Target, a PilZ domain-containing protein from Erythrobacteraceae: MARGKMEKTTPPIGGMCEMEGRRVPVALRDLTAEGCSAEADCDWECDADFLQLKIADSIEINGRVLQHKGRRAAIRFFGQLHPAAIERLAAQAA

Starting binder: QEITKEELQDYINQLIKKLSKKAKKDKKKKEKFFKKIKILQQILNEVYFGGEDKEEIIKLIKKIL

The two are predicted to dock like this:
């Protein structure tokens, strides 16, 4: 389970989750073309499956909540993030 | 008379939002609406990156609805 180097951490990516007209700031982890993990600052209480996600104040995608527990939710995007969007996010990190 | 890329993106997003509200209201048809949302999201991605034929895209959207 433990990685060989403690210095390699994956900082979360900031995002904004919109569900039913409410905007909730989230920390995004494990971002792939297909989905991500989102952590809010309070328990995930919405029973709606659909959300719109804005990643790093730039990339927007619609998704669904597959499951949630406490403050964390597993999000599956309806489409895949386009390769150019992934490149944009990678360039912003550089 | 040509629709802009931004206007087409807004249109598709509005359709996706409308379908998501229908999915909430009609649990029996939720996955049918989500399937349409999936297709519209794929089109939205192509609009974002593509200089594609906007009129052909509009025709495709109408077939999905």
């Amino acid at each position: 389970m433990a990685r060989g180097k403690m210095e390699k951490t994956t900082p979360p990516i900031g995002g904004m989750c919109e569900m039913e007209g409410r905007r909730v700031p989230v920390a995004l982890r494990d971002l792939t073309a297909e989905g991500c993990s989102a952590e809010a600052d309070c328990d995930w209480e919405c029973d709606a499956d659909f959300l719109q996600l804005k990643i790093a104040d730039s990339i927007e995608i619609n998704g669904r909540v597959l499951q949630h527990k406490g403050r964390r939710a597993a999000i599956r995007f309806f489409g895949q993030l386009h390769p150019a969007a992934i490149e944009r996010l990678a360039a912003q990190a550089a | 008379q040509e629709i802009t890329k931004e206007e087409l993106q807004d249109y598709i997003n509005q359709l996706i939002k409308k379908l998501s509200k229908k999915a909430k209201k009609d649990k029996k048809k939720k996955e049918k609406f989500f399937k349409k949302i999936k297709i519209l999201q794929q089109i939205l991605n192509e609009v974002y990156f593509g200089g594609e034929d906007k009129e052909e895209i509009i025709k495709l959207i109408k077939k999905i609805l």

None of these binders has been made or tested; all structures and binding effects are computed predictions.

## Variant 1

In the binder's first helix, Asn13 hydrogen-bonds to the target's Asn62, Ile16 packs against its Phe50 and Asn62, and Lys24 pairs with its Glu20. In the second, Glu31 pairs with the target's Arg64. Is Asn13Gln/Ile16Tyr/Lys24Met/Glu31Asp tolerated without loss of affinity?

Prediction: No, affinity is lost, and the model cannot place the variant reliably. Crowding or disrupted charge pairs could be responsible, but no single change can be blamed. The starting design remains the parent, the best design so far.

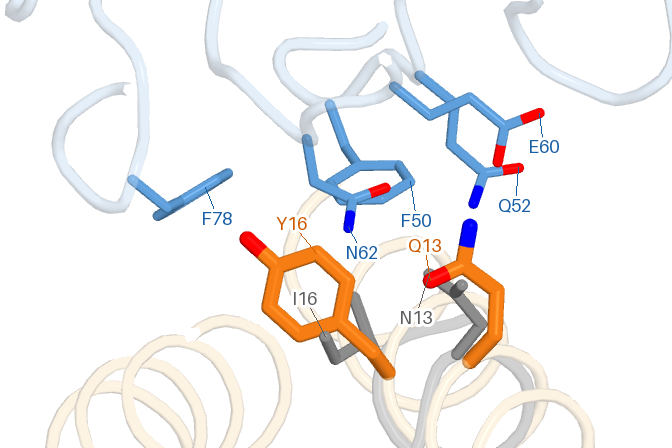
Ile16Tyr and Asn13Gln laid onto the parent's pose near the target's Phe50 and Asn62, with old side chains gray, new ones orange and target residues blue. Here and below, any dashes link polar atoms that lie close in one sampled model; only those that persist from model to model count as bonds in the text.

## Variant 2

The binder's Ile37, in the second helix, rests against the target's Phe78. Does Ile37Tyr tend to improve or spoil binding?

Prediction: It spoils it badly, leaving no dependable pose. The space beside Phe78 is probably too tight for a rigid aromatic ring. The parent stays.

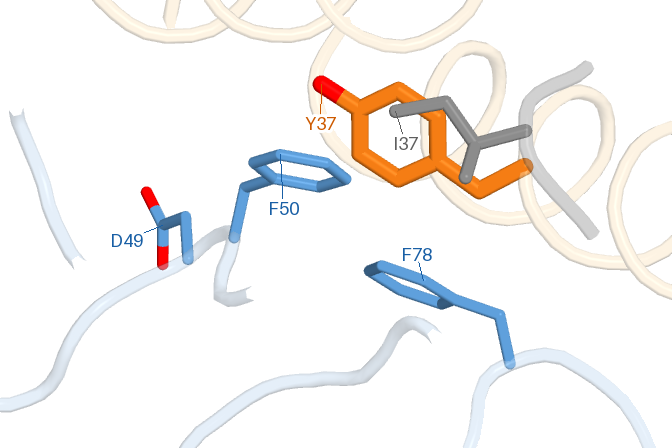
Ile37Tyr with the target's Asp49, Phe50 and Phe78.

## Variant 3

Lys17, in the binder's first helix, forms a salt bridge with the target's Glu18 and both packs against and hydrogen-bonds to its Gln52. Is Lys17Glu a poorer binder than the parent?

Prediction: Yes, a far poorer one, whose position on the target is uncertain. Reversing the charge probably turns attraction to Glu18 into repulsion. Lys17 is kept.

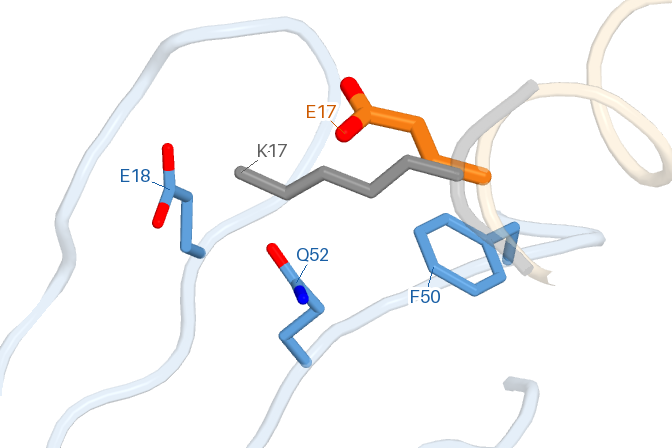
Lys17Glu with the target's Glu18, Phe50 and Gln52.

## Variant 4

Ile37Val removes one carbon from the binder's side chain against the target's Phe78. Is it tolerated without loss of affinity?

Prediction: No, affinity falls. Valine still packs against Phe78, so the contacts do not explain the loss, though its modest tendency to form helices may contribute. The parent stays.

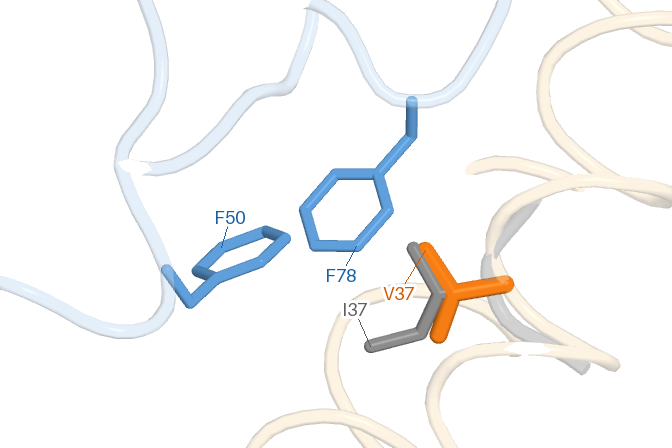
Ile37Val with the target's Phe50 and Phe78.

## Variant 5

The binder's Lys24 makes a salt bridge with the target's Glu20. Does Lys24Arg strengthen or weaken binding?

Prediction: It seems to do neither. Arginine keeps the bridge and also packs against Glu20, suggesting that either positive side chain serves here. The parent keeps lysine.

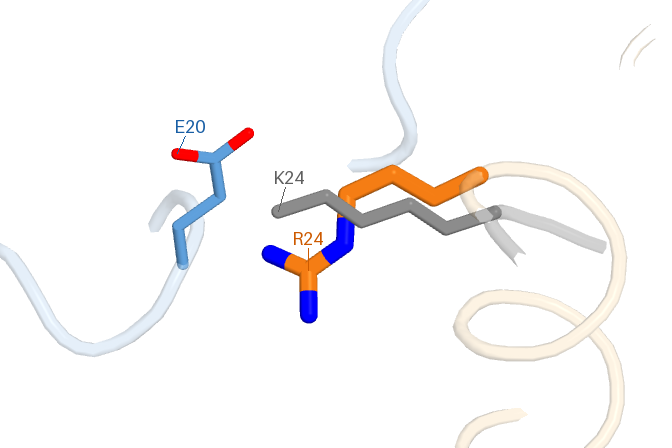
Lys24Arg with the target's Glu20.

## Variant 6

Phe34, in the binder's second helix, lies against the target's Asp49, Arg64 and Phe78. Does Phe34Tyr bind less well than the parent?

Prediction: No, it binds better. The ring keeps its packing and gains a hydrogen bond to Asp49. Tyrosine probably suits a spot where an aromatic surface meets charged groups, since its hydroxyl gives the carboxylate a partner. This variant becomes the parent.

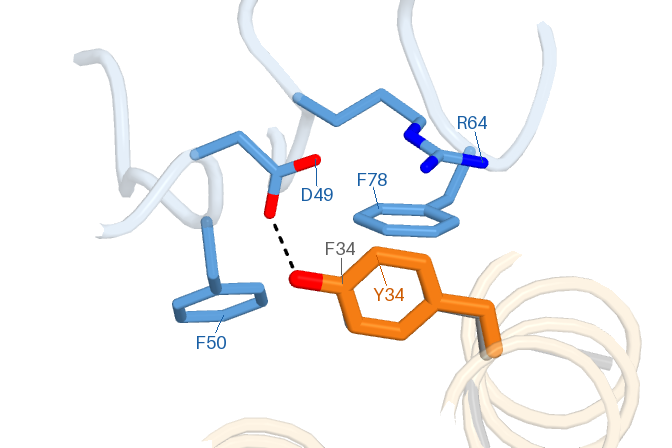
Phe34Tyr with the target's Asp49, Arg64 and Phe78.

## Variant 7

The binder's Ile16 and Ser20 both touch the target's Phe50, with Ile16 also reaching Asn62. Binder Ile37 meets the target's Phe78, and binder Phe49 covers its His82, Ala84 and Ala85. Is Ile16Trp/Ser20Leu/Ile37Ala/Phe49Leu tolerated without loss of affinity?

Prediction: No, much affinity is lost, and no trustworthy pose emerges. The larger side chains may crowd Phe50, or leucine may cover less than the Phe49 ring did, but these effects cannot be separated. The parent stays.

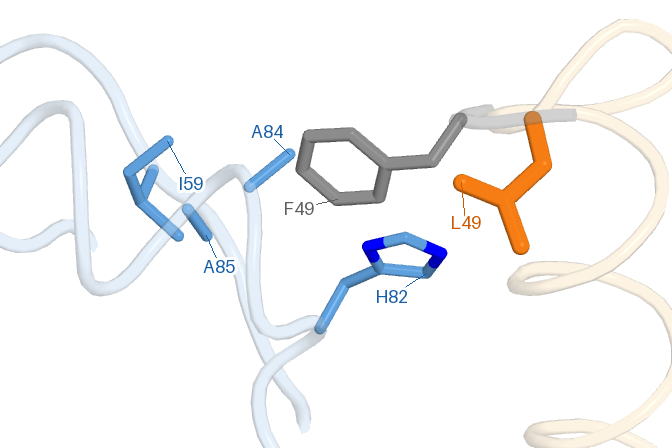
Phe49Leu laid onto the parent's pose, with the target's His82, Ala84 and Ala85.

## Variant 8

Ile16Phe puts a ring where the binder's isoleucine meets the target's Phe50 and Asn62. Does it tend to help or harm binding?

Prediction: It harms it greatly, and the model finds no convincing placement. Tyrosine and tryptophan here also belonged to losing variants, so this spot probably lacks room for an aromatic ring. Ile16 is kept.

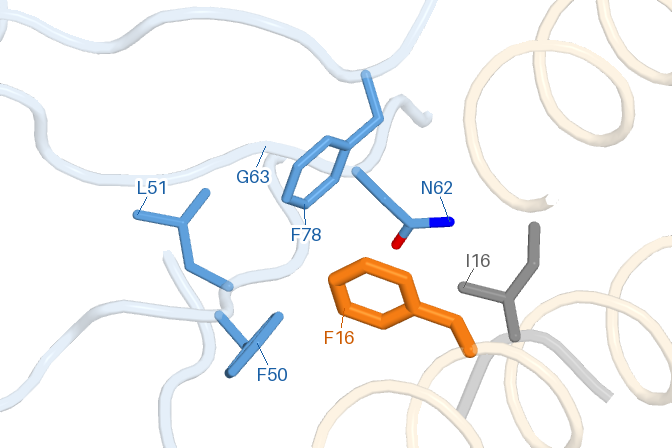
Ile16Phe with the target's Phe50, Asn62 and Phe78.

## Variant 9

The binder's Asn13 hydrogen-bonds to Asn62, on a target strand. Is Asn13His a poorer binder than the parent?

Prediction: Yes, it is poorer. Histidine gives up that bond and only grazes the target's Gln52 and Glu60, while the binder's Lys17 loses its hydrogen bond to Gln52. The ring may fit this polar patch less well than a small amide, though the lost bonds need not be the whole cause. The parent stays.

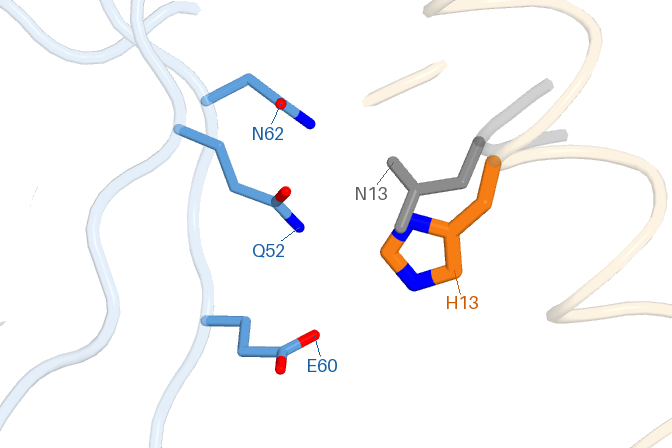
Asn13His with the target's Gln52, Glu60 and Asn62.

## Variant 10

Lys38, in the binder's second helix, only brushes the target's Phe78 in the parent. Is Lys38Asp tolerated without loss of affinity?

Prediction: Yes, and affinity even improves. Aspartate packs against Phe78 and hydrogen-bonds to the backbone of the target's Gly79, where a short acceptor probably suits an exposed NH group. The binder's Asn45 and Glu46 also gain contacts with the target's His82. These gains apparently outweigh the loss of hydrogen bonds from binder Asn13 and Lys17 to target Asn62 and Gln52. This is the new parent.

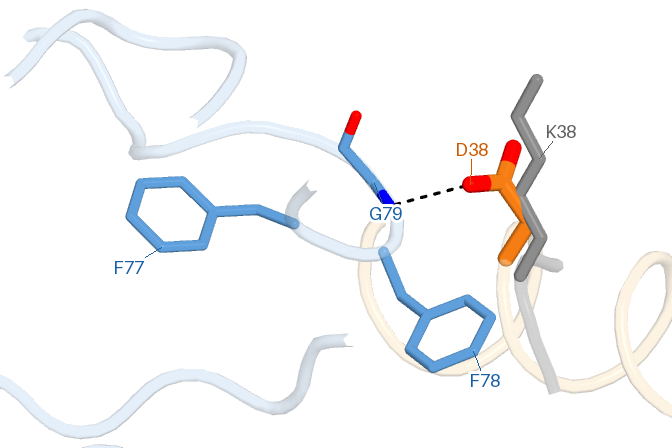
Lys38Asp with the target's Phe77, Phe78 and Gly79.

## Variant 11

A helical turn further along, the binder's Gln42 lies against the target's Gly79. Does Gln42Leu tend to improve or spoil binding?

Prediction: It tends to improve it. Leucine touches the same glycine, while the binder's Ile37 loses a contact with the target's Phe50, so the contacts offer no clear explanation. A nonpolar side chain may simply be cheaper to bury against this loop than an amide. The change is carried forward.

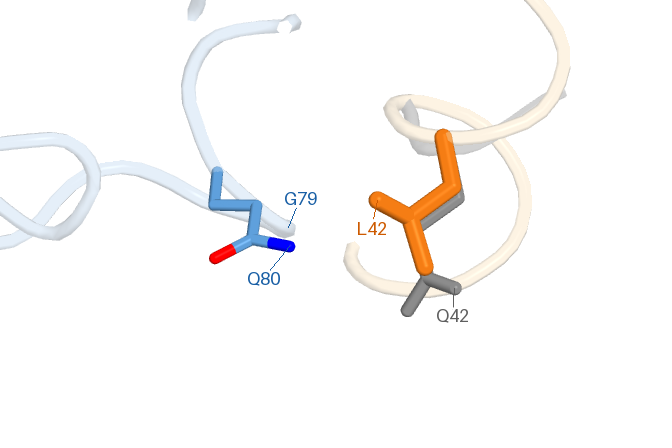
Gln42Leu with the target's Gly79 and Gln80.

## Variant 12

The binder's Gln41 packs against the target's Ile61, Phe78 and Gly79, and hydrogen-bonds to both the backbone and side chain of its Asn62. Does the shorter Gln41Asn bind less well than the parent?

Prediction: Yes, much less well. Asparagine still bonds to Asn62 and adds a bond to the Phe78 backbone, but no longer packs against Ile61 or Gly79. The binder's Tyr34 also loses its packing on the target's Asp49. Glutamine's length probably lets it bond and fill the space at once. The parent stays.

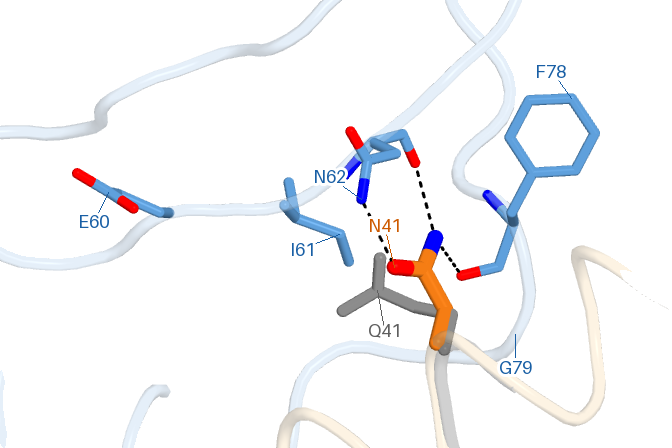
Gln41Asn with the target's Ile61, Asn62, Phe78 and Gly79.

## Variant 13

Ser20, in the binder's first helix, sits against the target's Phe50. Is Ser20Ala tolerated without loss of affinity?

Prediction: Yes, with affinity about unchanged. Alanine makes the same contact, suggesting that the hydroxyl contributes little. The parent keeps serine.

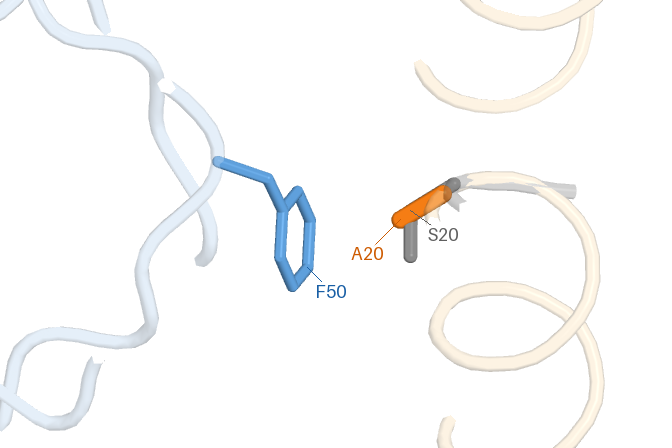
Ser20Ala with the target's Phe50.

## Variant 14

Lys32, in the binder's second helix, has no lasting contact with the target. Does Lys32Glu help or harm binding?

Prediction: It seems to do neither. Glutamate also stays clear of the target, which probably explains why reversing this charge matters so little. The parent stays.

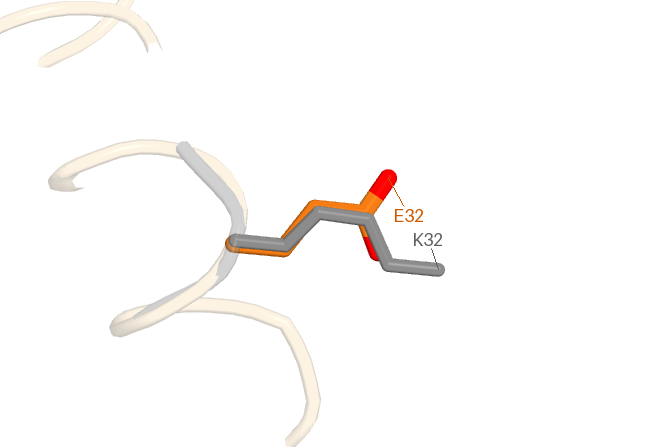
Lys32Glu, with no target residue near enough to draw.

## Variant 15

Asp10, in the binder's first helix, makes no consistent target contact. Is Asp10Asn a poorer binder than the parent?

Prediction: No, it is about equivalent. Asparagine finds no partner either, so this charge appears unimportant for binding. Asp10 is kept.

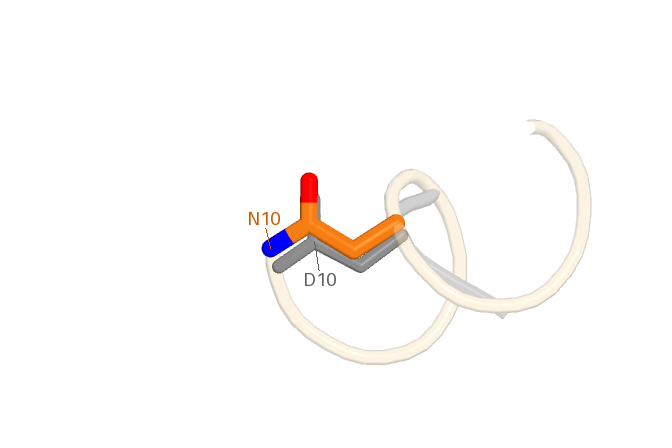
Asp10Asn, with no target residue close enough to show.

## Variant 16

The binder's Lys18 has no steady partner, while its Ser20 and Ile37 touch the target's Phe50 and Phe78, respectively. Its Tyr48 hydrogen-bonds to the target's Arg88. Is Lys18Glu/Ser20Ala/Ile37Ala/Tyr48Glu tolerated without loss of affinity?

Prediction: Yes, and affinity rises. Neither new glutamate holds a target contact, so the bond to Arg88 is gone. Ala37 still meets Phe78, and Ala20 now touches both phenylalanines. The binder's Ile16 gains packing on the target's Phe78, its Lys17 on Phe50 and its Lys24 on Asp49. Meanwhile Lys24 leaves the target's Glu20 and Ala48, and binder Lys30 loses its salt bridge to Asp49.

Small, helix-favoring alanines may let the binder settle differently around the two rings. However, Ser20Ala alone was neutral and valine at 37 was unfavorable, so smaller is not automatically better, and no single change earns the credit. All four pass into the new parent.

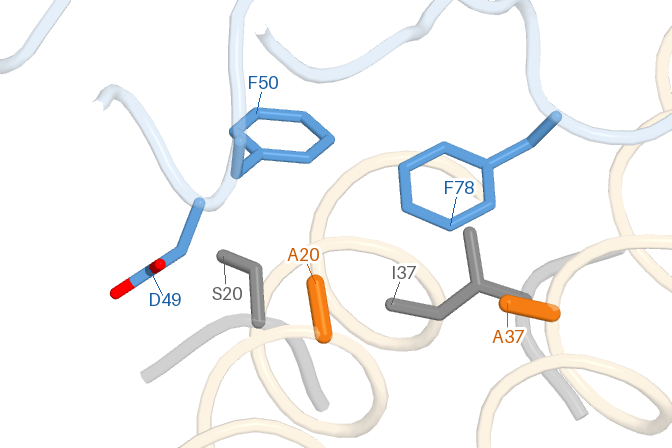
Ser20Ala and Ile37Ala with the target's Asp49, Phe50 and Phe78.

## Variant 17

In this parent, the binder's Lys32 still has no steady target contact. Does Lys32Glu now improve or spoil binding?

Prediction: Again, it seems to do neither. Glutamate stays unpaired, and the binder's Lys24 loses a salt bridge to the target's Asp49 at no evident cost, suggesting that this bridge is dispensable. The parent stays.

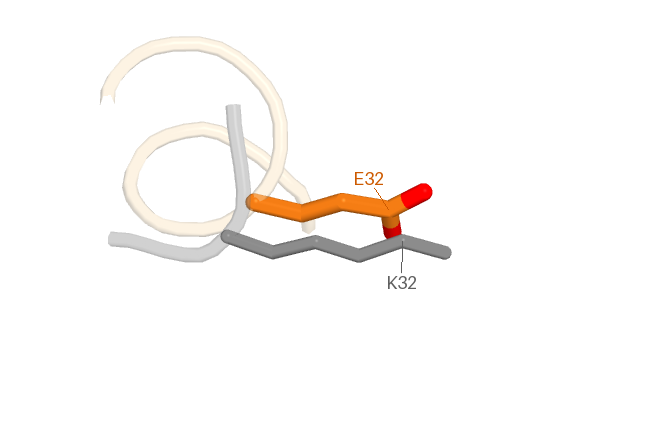
Lys32Glu in the updated parent, with no target residue near enough to draw.

## Variant 18

The binder's Asp10 likewise remains without a regular partner. Does Asp10Asn bind less well than this parent?

Prediction: No, it binds about equally. Asparagine does not engage the target, consistent with a position outside the interface. The parent is unchanged.

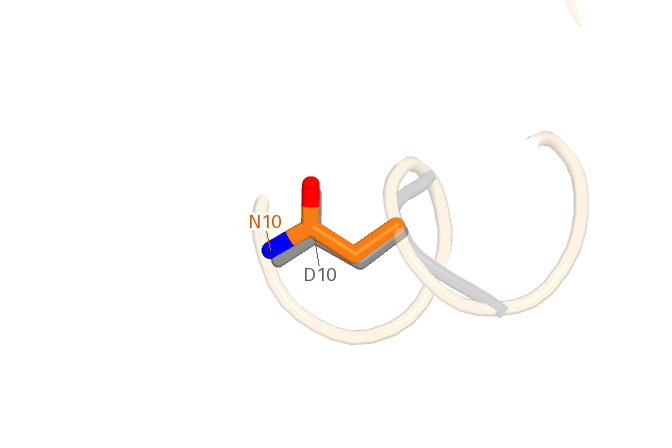
Asp10Asn in the updated parent, with no target residue close enough to show.

## Variant 19

The binder's Lys17 packs against the target's Phe50, and its Asp38 touches Gly79 and bonds to that residue's backbone. Binder Glu46 hydrogen-bonds to the target's His82, while binder Phe49 covers the target's His82, Ala84, Ala85 and Arg88. Is Lys17Arg/Asp38Phe/Glu46Gln/Phe49Lys tolerated without loss of affinity?

Prediction: No, affinity drops sharply. Arg17 keeps Phe50 and adds polar links to the target's Glu18 and Gln52. Phe38 packs against the target's Arg76, Phe78 and Gly79 but cannot make the backbone bond. Gln46 lets go of His82, and Lys49 touches only that histidine.

Elsewhere, binder Ala20 leaves Phe78, Lys24 moves from the target's Asp49 to Glu20, and Lys30 pairs with Asp49 while nearing the target's like-charged Arg64. The new salt bridges probably cannot repay the lost hydrogen bonds and ring packing, though no change is isolated. The parent stays.

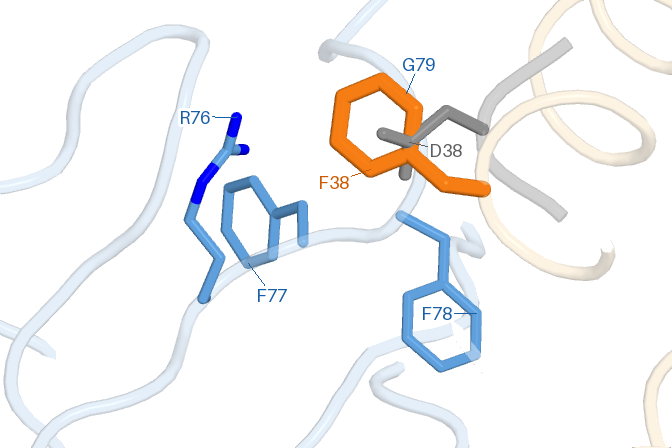
Asp38Phe with the target's Arg76, Phe78 and Gly79.

## What this target wants

The best design is variant 16, carrying Lys18Glu/Ser20Ala/Phe34Tyr/Ile37Ala/Lys38Asp/Gln42Leu/Tyr48Glu. It is predicted to bind far better than the start, with a confidently modelled interface.

Final binder: QEITKEELQDYINQLIKELAKKAKKDKKKKEKFYKKADILQLILNEVEFGGEDKEEIIKLIKKIL

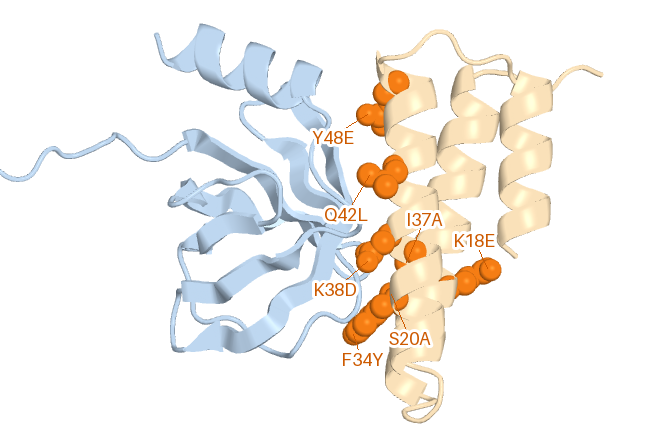
The final complex, with the target pale blue, the binder pale orange and side chains that differ from the start as orange spheres.

The predictions favor compact nonpolar side chains around the target's Phe50 and Phe78: isoleucine at binder position 16 and alanines at 20 and 37, the alanines having succeeded only as part of a combination. Tyrosine suits position 34, where packing meets a charged edge.

Along the target's Asn62 and its loop from Phe78 to His82, they favor a small amide at binder position 13, glutamine's full reach at 41, a short hydrogen-bond acceptor at 38 and leucine at 42. The binder's Asn45, Glu46 and Phe49 extend the interface to His82 and the adjoining target helix, although none was changed alone.

The predictions argue against aromatic rings at binder positions 16 and 37, a negative charge at 17 and a shortened side chain at 41. Positions 10 and 32 appear indifferent to the changes tried, and close fit seems to matter more than added salt bridges.